# Side-chain changes in a minibinder for a Solobacterium lipocalin-like protein

The target is the lipocalin-like domain-containing protein from Solobacterium.

Target sequence: MIRKITKLLMVSILFLITLTSCHKGSSDKNLIGQYSLVEIEKDGQAILADEIKVGDVTGFIIFNEDGTGTFMMLNDRLPFTWKDGKITGGDQTISYELDGDKLTLIISATEKIYLQRQK

Starting binder sequence: SAVLDRTGRRLLRRLRAEGFSLIDILFFFAEARRKAERETFDDEESLFRFLERLAEGFAARVRAAQ

Backbone model:
Amino acid sequence: MIRKITKLLMVSILFLITLTSCHKGSSDKNLIGQYSLVEIEKDGQAILADEIKVGDVTGFIIFNEDGTGTFMMLNDRLPFTWKDGKITGGDQTISYELDGDKLTLIISATEKIYLQRQK
Amino acid sequence: SAVLDRTGRRLLRRLRAEGFSLIDILFFFAEARRKAERETFDDEESLFRFLERLAEGFAARVRAAQ
């Protein structure tokens, strides 16, 4: 009985967090800035940024005020545009969640990139 | 090291040209880095051949998951 109540409470909290994120998806000028890669996740497995450095190169993303941006990863520059809660680059459009300084890029149901705003 | 960066970039360009996603390539490099750090290599070509063998296994796993 206690385990069932705890599970219901955790599901309810997660549901509320999700709804709050959905309500913030219009035009999000808080996104402007630079973010450093923290972790990538695929199929329940995670890799920290420190594990994917090649030499001193780490990943970062920049959102410009004019609706453009750049994703720098593995010494490649990947230009993109962003508008209305979506990031569009190449043939892909992805969504994101911003919670303070924590940015989550949602690539698919099983693929996420976690980043932290740089000071 | 410059040798690892050059060799890694050479292989990255090939994997991207073959159509692998950036997330899959990031997971490959994390695994490859861990394995390469446990080895010693006589020259750049030996490192490249080692990474190439790892990439073949990676490609097979990705294709099997499709």
């Amino acid at each position: 009985m206690i385990r069932k109540i705890t599970k219901l409470l955790m599901v309810s909290i997660l549901f509320l967090i999700t709804l709050t994120s959905c309500h913030k998806g219009s035009s999000d000028k808080n996104l402007i800035g630079q973010y450093s890669l923290v972790e990538i996740e695929k199929d329940g497995q995670a890799i920290l940024a420190d594990e994917i450095k090649v030499g001193d190169v780490t990943g970062f993303i920049i959102f410009n005020e004019d609706g453009t941006g750049t994703f720098m990863m593995l010494n490649d520059r990947l230009p993109f545009t962003w508008k209305d809660g979506k990031i569009t680059g190449g043939d892909q459009t992805i969504s994101y969640e911003l919670d303070g300084d924590k940015l989550t890029l949602i690539i698919s149901a099983t693929e996420k990139i976690y980043l932290q705003r740089q000071k | 090291s410059a040798v690892l960066d050059r060799t890694g970039r050479r292989l990255l360009r090939r994997l991207r040209a073959e159509g692998f996603s950036l997330i899959d390539i990031l997971f490959f490099f994390a695994e490859a880095r861990r394995k390469a750090e446990r080895e010693t290599f006589d020259d750049e070509e030996s490192l490249f051949r080692f990474l190439e063998r790892l990439a073949e296994g990676f490609a097979a796993r990705v294709r099997a998951a499709q």

All structures and effects described here come from computed predictions rather than measurements.

## The aromatic contact and the polar contacts

The first mutant carries F27S in the binder's second helix, where Phe27 lies against the target's Ile40, Glu41, Lys42, Gln45 and Ile47. Following F27S, the complex is predicted to be less stable, and the starting design remains the current lead. The mutant cannot be placed reliably on the target, but a small, polar serine presumably leaves bare the surface that the ring covered.

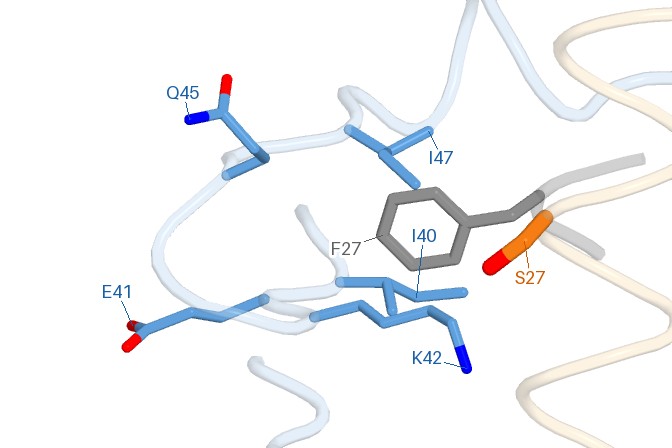
Close-up of F27S, with the old side chain in gray, the new one in orange, and target residues Ile40, Glu41, Lys42, Gln45 and Ile47 in blue. Dashes in these pictures mark polar contacts in a single prediction; the description keeps to bonds found in a majority of the models.

R16K alters the binder's first helix, where Arg16 forms a salt bridge with target Asp76. The change does not appreciably alter predicted affinity and is not kept. Lysine makes the same bridge, suggesting that either positive side chain serves.

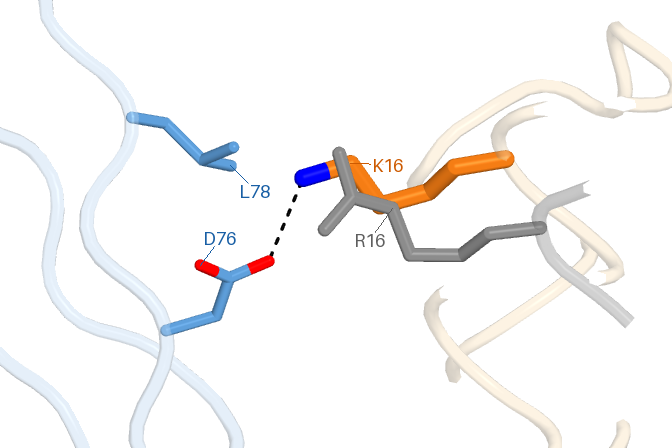
R16K beside target Asp76 and Leu78.

R33K replaces a second-helix arginine that hydrogen-bonds to the backbone of target Asp50. Computed affinity comes out about level, so the current lead stands. The mutant's placement is uncertain, which leaves open whether lysine keeps the bond.

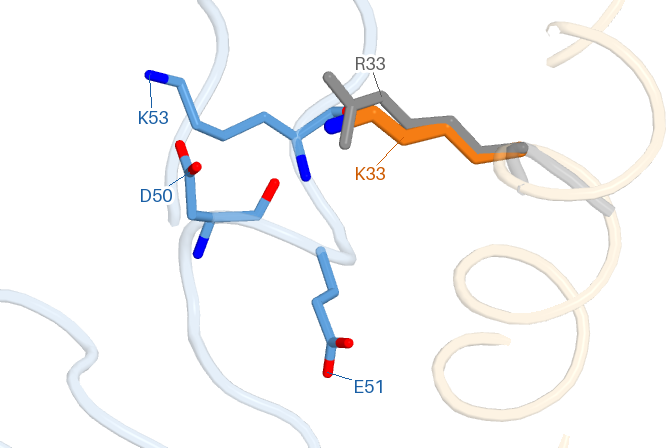
The R33K mutant laid onto the earlier design's pose, with target Asp50, Glu51 and Lys53.

D5K reverses the charge of binder Asp5, a first-helix residue that touches target Val54 and hydrogen-bonds to the backbone of Gly55. Once D5K is made, the modelled interaction is about as strong as in the current lead, which is retained. Lysine only grazes the target's Val54, Val57, Leu74 and Asn75. Elsewhere, binder Arg13 gains packing and a salt bridge with target Asp76, while binder Leu22 loses target Met73, so gains and losses may cancel.

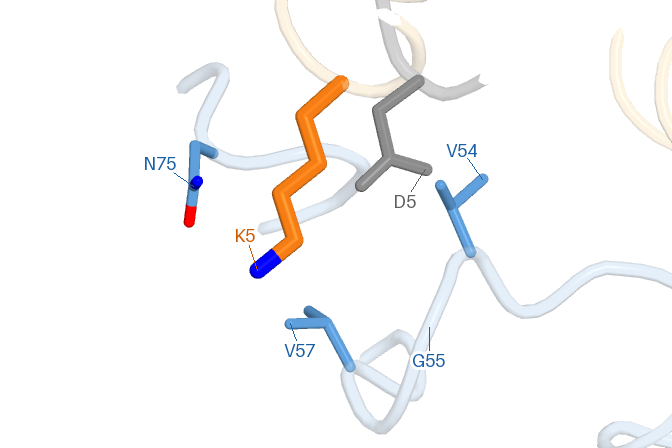
D5K with target Val54, Gly55, Val57 and Asn75.

F27D puts an acid in place of the binder ring that covers the target's strands around Ile40, Lys42 and Ile47. Following this change, the complex is expected to be less stable, and phenylalanine stays. No dependable pose emerges, though a short carboxylate is probably ill suited to a surface with nonpolar side chains and the target's Glu41 nearby.

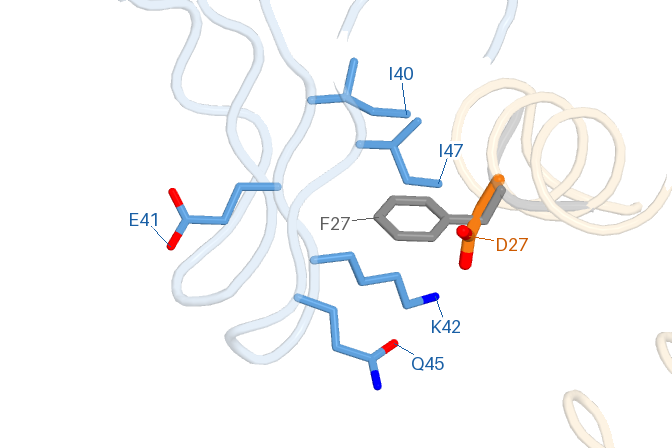
The F27D mutant laid onto the earlier design's pose, with target Ile40, Glu41, Lys42, Gln45 and Ile47.

R33D reverses the charge of binder Arg33, which bonds to the backbone of target Asp50. Predicted affinity is essentially unaltered, and the change is set aside. Aspartate bonds instead to the backbone of target Lys53 and rests against Lys53 and Val54. Binder Leu26 gains target Val57, while binder Asp5 loses target Val54. This stretch of the target seems able to accommodate either charge.

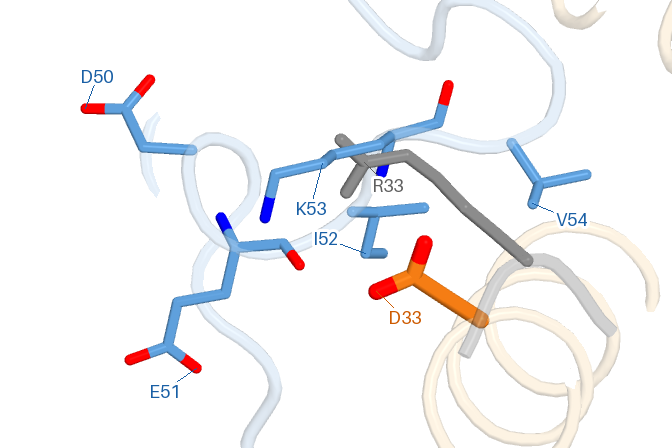
R33D beside target residues Asp50 through Val54.

D5N neutralizes the binder aspartate that meets target Val54 and the Gly55 backbone. The affinity prediction is roughly flat, leaving the current lead in place. Asparagine keeps the Val54 contact without the hydrogen bond, and binder Asp24 gains packing against target Lys42. As with D5K, the backbone bond appears dispensable.

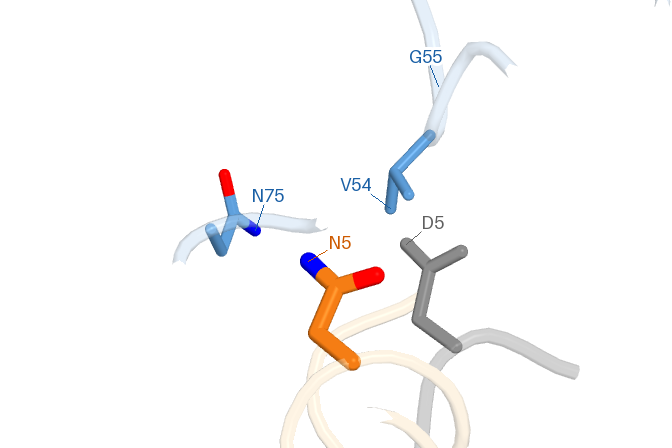
D5N with target Val54, Gly55 and Asn75.

## The binding face of the second helix

L26A shortens binder Leu26, which sits against the target's Ile40 and Met73. Once L26A is made, the predicted interaction is greatly strengthened, and this mutant becomes the current lead. Alanine contacts target Ile52, while binder Ile25 gains target Leu74 and binder Phe27 gains target Ala46. A plausible reading is that leucine is too bulky here, and that a methyl group lets the helix settle so its neighbours fit better.

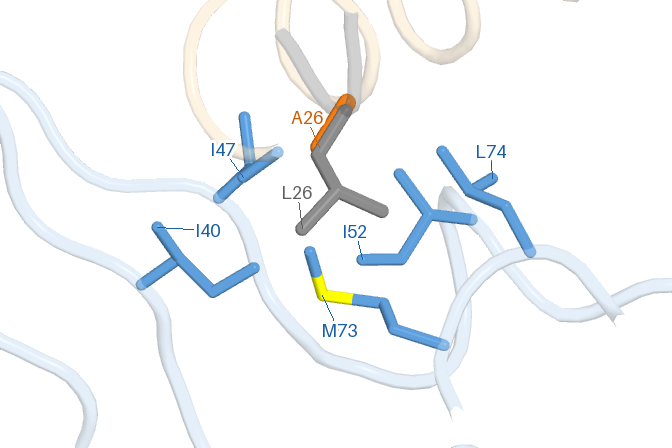
L26A among target Ile40, Ile47, Ile52, Met73 and Leu74.

R33K is now made on the L26A background, where binder Arg33 hydrogen-bonds to the backbone of target Lys53. Following R33K, the modelled complex is about equally stable, and arginine is retained. Lysine makes the same bond, probably because either side chain can donate to a backbone carbonyl.

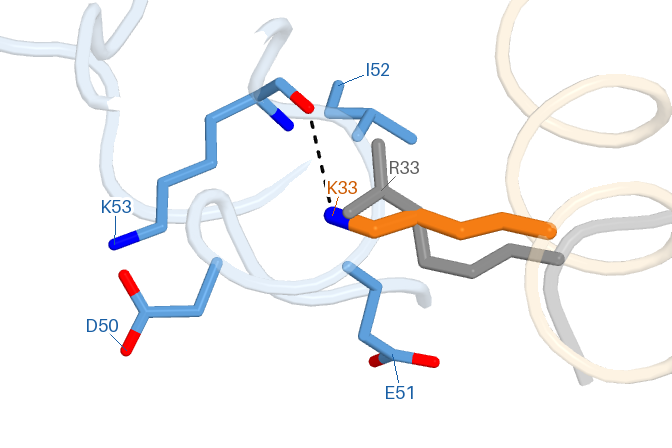
R33K with target Asp50, Glu51, Ile52 and Lys53.

I23Y replaces binder Ile23, which nestles among the target's Ile40, Lys42, Ile107, Glu111 and Ile113. The change sharply decreases predicted affinity and is discarded. Tyrosine keeps all these partners and adds a hydrogen bond to the backbone of target Glu41, so the contacts alone do not explain the loss. Its long, rigid ring may fit this isoleucine-rich patch less well than a compact aliphatic group.

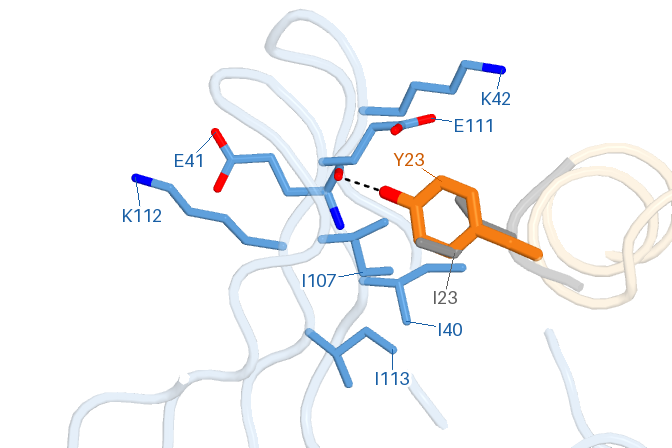
I23Y with target residues including Ile40, Glu41, Lys42, Ile107, Glu111 and Ile113.

## Packing against the target's loops and strands

L12F enlarges a first-helix leucine that contacts Leu74 in a target loop. Computed affinity registers little difference, so the current lead is unchanged. Phenylalanine reaches target Asp76 as well as Leu74, but a ring beside a carboxylate probably adds little useful burial.

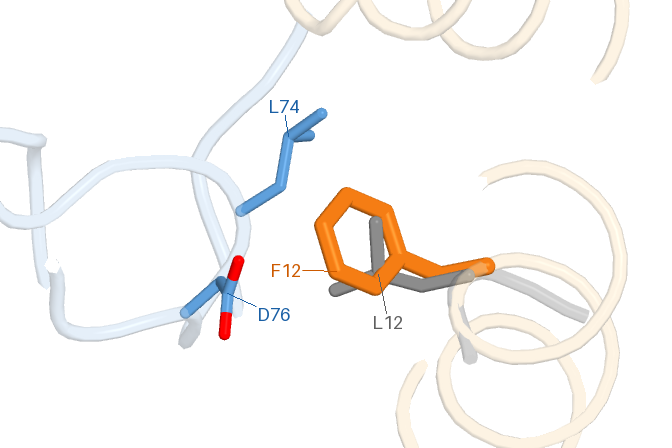
L12F beside target Leu74 and Asp76.

F27W enlarges binder Phe27, which now spans the target's Ile40 to Lys42 and Gln45 to Ile47. Once F27W is made, the predicted interaction is undermined, and the change is dropped. Tryptophan touches the same residues, leaving the cause unclear. The broader indole may simply match the surface less closely.

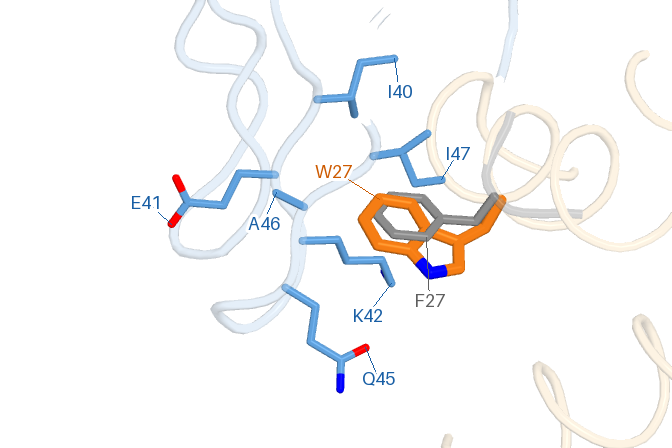
F27W against target Ile40, Glu41, Lys42, Gln45, Ala46 and Ile47.

S21T falls in the binder loop before the second helix, where serine has no consistent target partner. Following S21T, the complex is predicted to be about as stable as before, and serine stays. Threonine just brushes target Glu111, and binder Ile25 loses its packing with target Leu74. Neither difference seems to matter much.

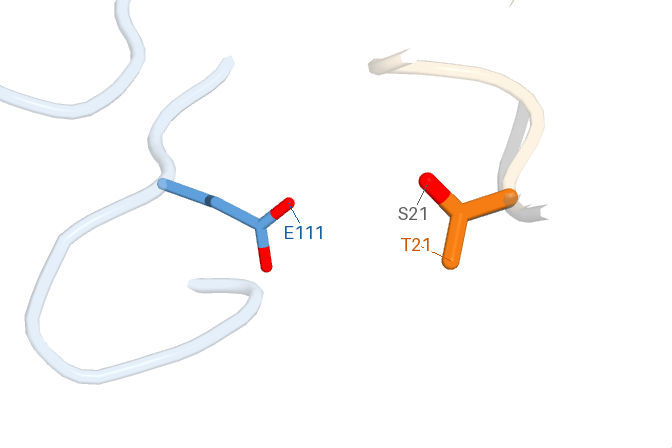
S21T near target Glu111.

F29Q exchanges a second-helix ring, which leans on target Leu74, for a polar amide. The change leaves the binder's expected affinity much the same and is not carried forward. Glutamine meets target Ile52 and hydrogen-bonds to the Lys53 backbone, which may compensate for the lost aromatic contact.

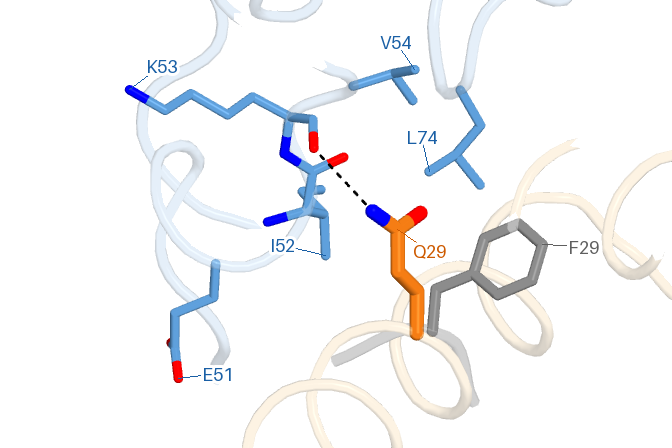
F29Q with target Glu51, Ile52, Lys53, Val54 and Leu74.

R9L replaces a first-helix arginine that only skims target Asn75. Predicted affinity goes up, making R9L+L26A the current lead. Leucine packs against the target's Val54 and Asn75, although binder Ile25 loses its packing with target Leu74. The gain likely comes from exchanging a flexible, scarcely engaged charge for a nonpolar side chain that bridges two target loops.

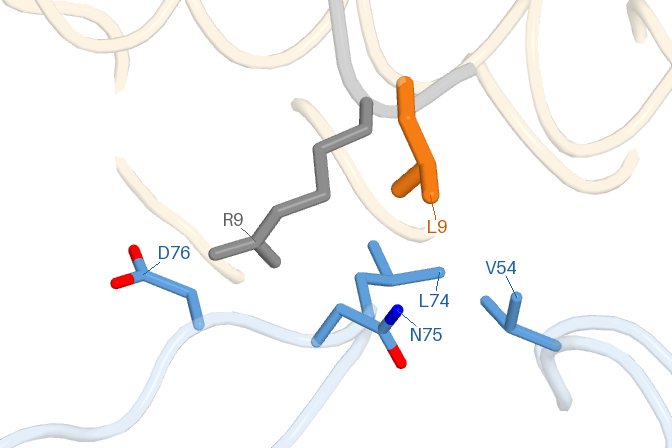
R9L with target Val54, Leu74, Asn75 and Asp76.

F27I substitutes a branched aliphatic side chain for the binder ring lying across target Ile40 to Lys42 and Gln45 to Ile47. Once F27I is made, the modelled interaction is weakened, and the current lead holds. Isoleucine retains only target Lys42, suggesting that hydrophobicity cannot replace the reach of a flat ring.

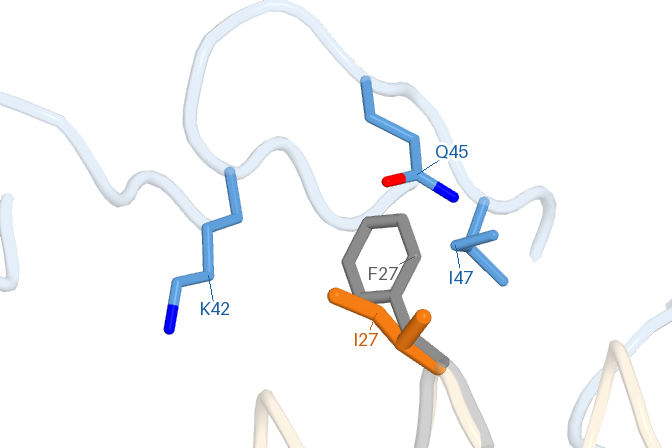
F27I with the old binder laid onto the new pose, showing target Lys42, Gln45 and Ile47.

F27L replaces the same phenylalanine, on the same target strands, with leucine. Following F27L, the computed complex is less stable, so phenylalanine again remains. Leucine reaches the target's Lys42, Gln45 and Ile47 but misses Ile40, Glu41 and Ala46. Since polar, aliphatic and larger aromatic replacements all fall short, the site appears to prefer the size and shape of a phenyl ring.

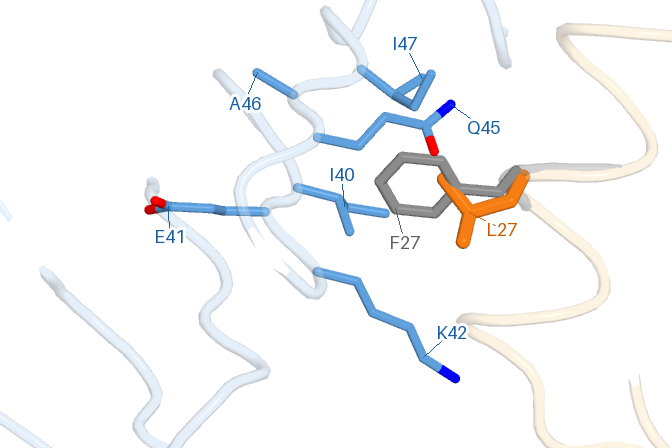
F27L against target Ile40, Glu41, Lys42, Gln45, Ala46 and Ile47.

## The margins of the interface

D42E lengthens the binder's Asp42, a loop residue with no persistent target contact. The change has no clear effect on predicted affinity and is not adopted. Glutamate likewise finds no partner, consistent with a conservative exchange away from the binding surface.

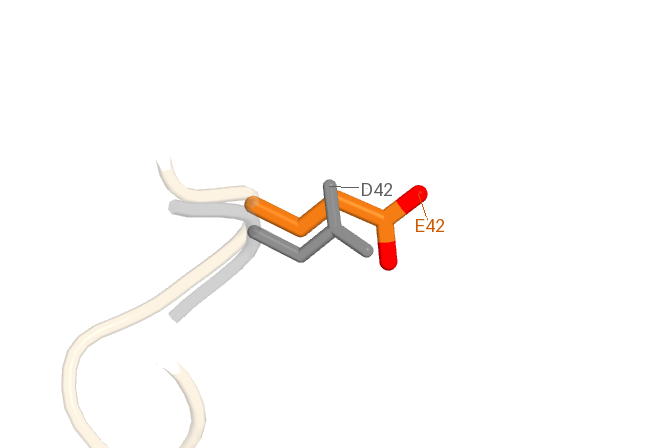
Close-up of D42E, with no target residue near enough to be drawn.

I25A trims a second-helix isoleucine that, in the current lead, makes only glancing contact with target Leu74. Computed affinity rises, and the mutant becomes the current lead. Alanine has no regular target contact, but binder Arg33 gains a hydrogen bond to the backbone of target Asp50, while binder Phe27 loses target Ile40. These shifts do not clearly explain the gain. Reduced bulk or alanine's preference for helices may help the binder seat itself.

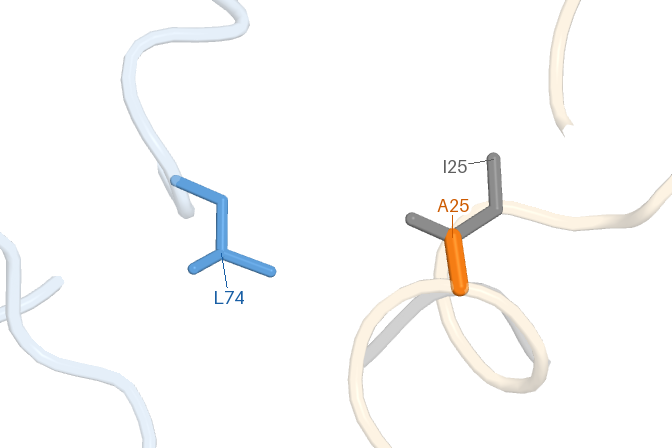
I25A beside target Leu74.

## What the target wants from a binder

The best design of the series is R9L+I25A+L26A. It is predicted to bind far better than the start, and its interface is modelled with confidence.

Final binder sequence: SAVLDRTGLRLLRRLRAEGFSLIDAAFFFAEARRKAERETFDDEESLFRFLERLAEGFAARVRAAQ

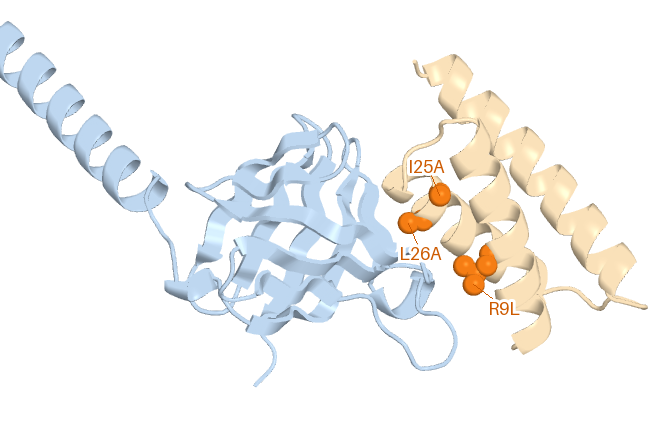
The whole final complex, with the target in pale blue, the binder in pale orange and the side chains that differ from the start as orange spheres.

The predictions favor an interface carried by the binder's second helix, with Ile23 against the target's Ile40, Ile107 and Ile113, and Phe27 across the target's Lys42, Gln45, Ala46 and Ile47. Between these anchors they favor alanine at binder positions 25 and 26, most strongly at 26. On the first helix they prefer leucine to arginine at position 9, where it finally meets the target's Val54, Leu74 and Asn75.

The surrounding binder positions look more permissive. Position 16 pairs with target Asp76 as either arginine or lysine, and positions 5, 12, 21, 29 and 33 tolerate the alternatives tried without clear benefit. Binder Asp24 and Arg34 form salt bridges with target Lys42 and Glu51, respectively, and binder Leu22 and Ala30 add packing, but no mutant tests their importance.

The predictions argue against tyrosine at binder position 23, against restoring the bulkier residues at 25 and 26, and against serine, aspartate, isoleucine, leucine or tryptophan at 27. Along the second helix, they favor side chains of well-matched size and shape over those that merely offer more surface or an extra hydrogen bond.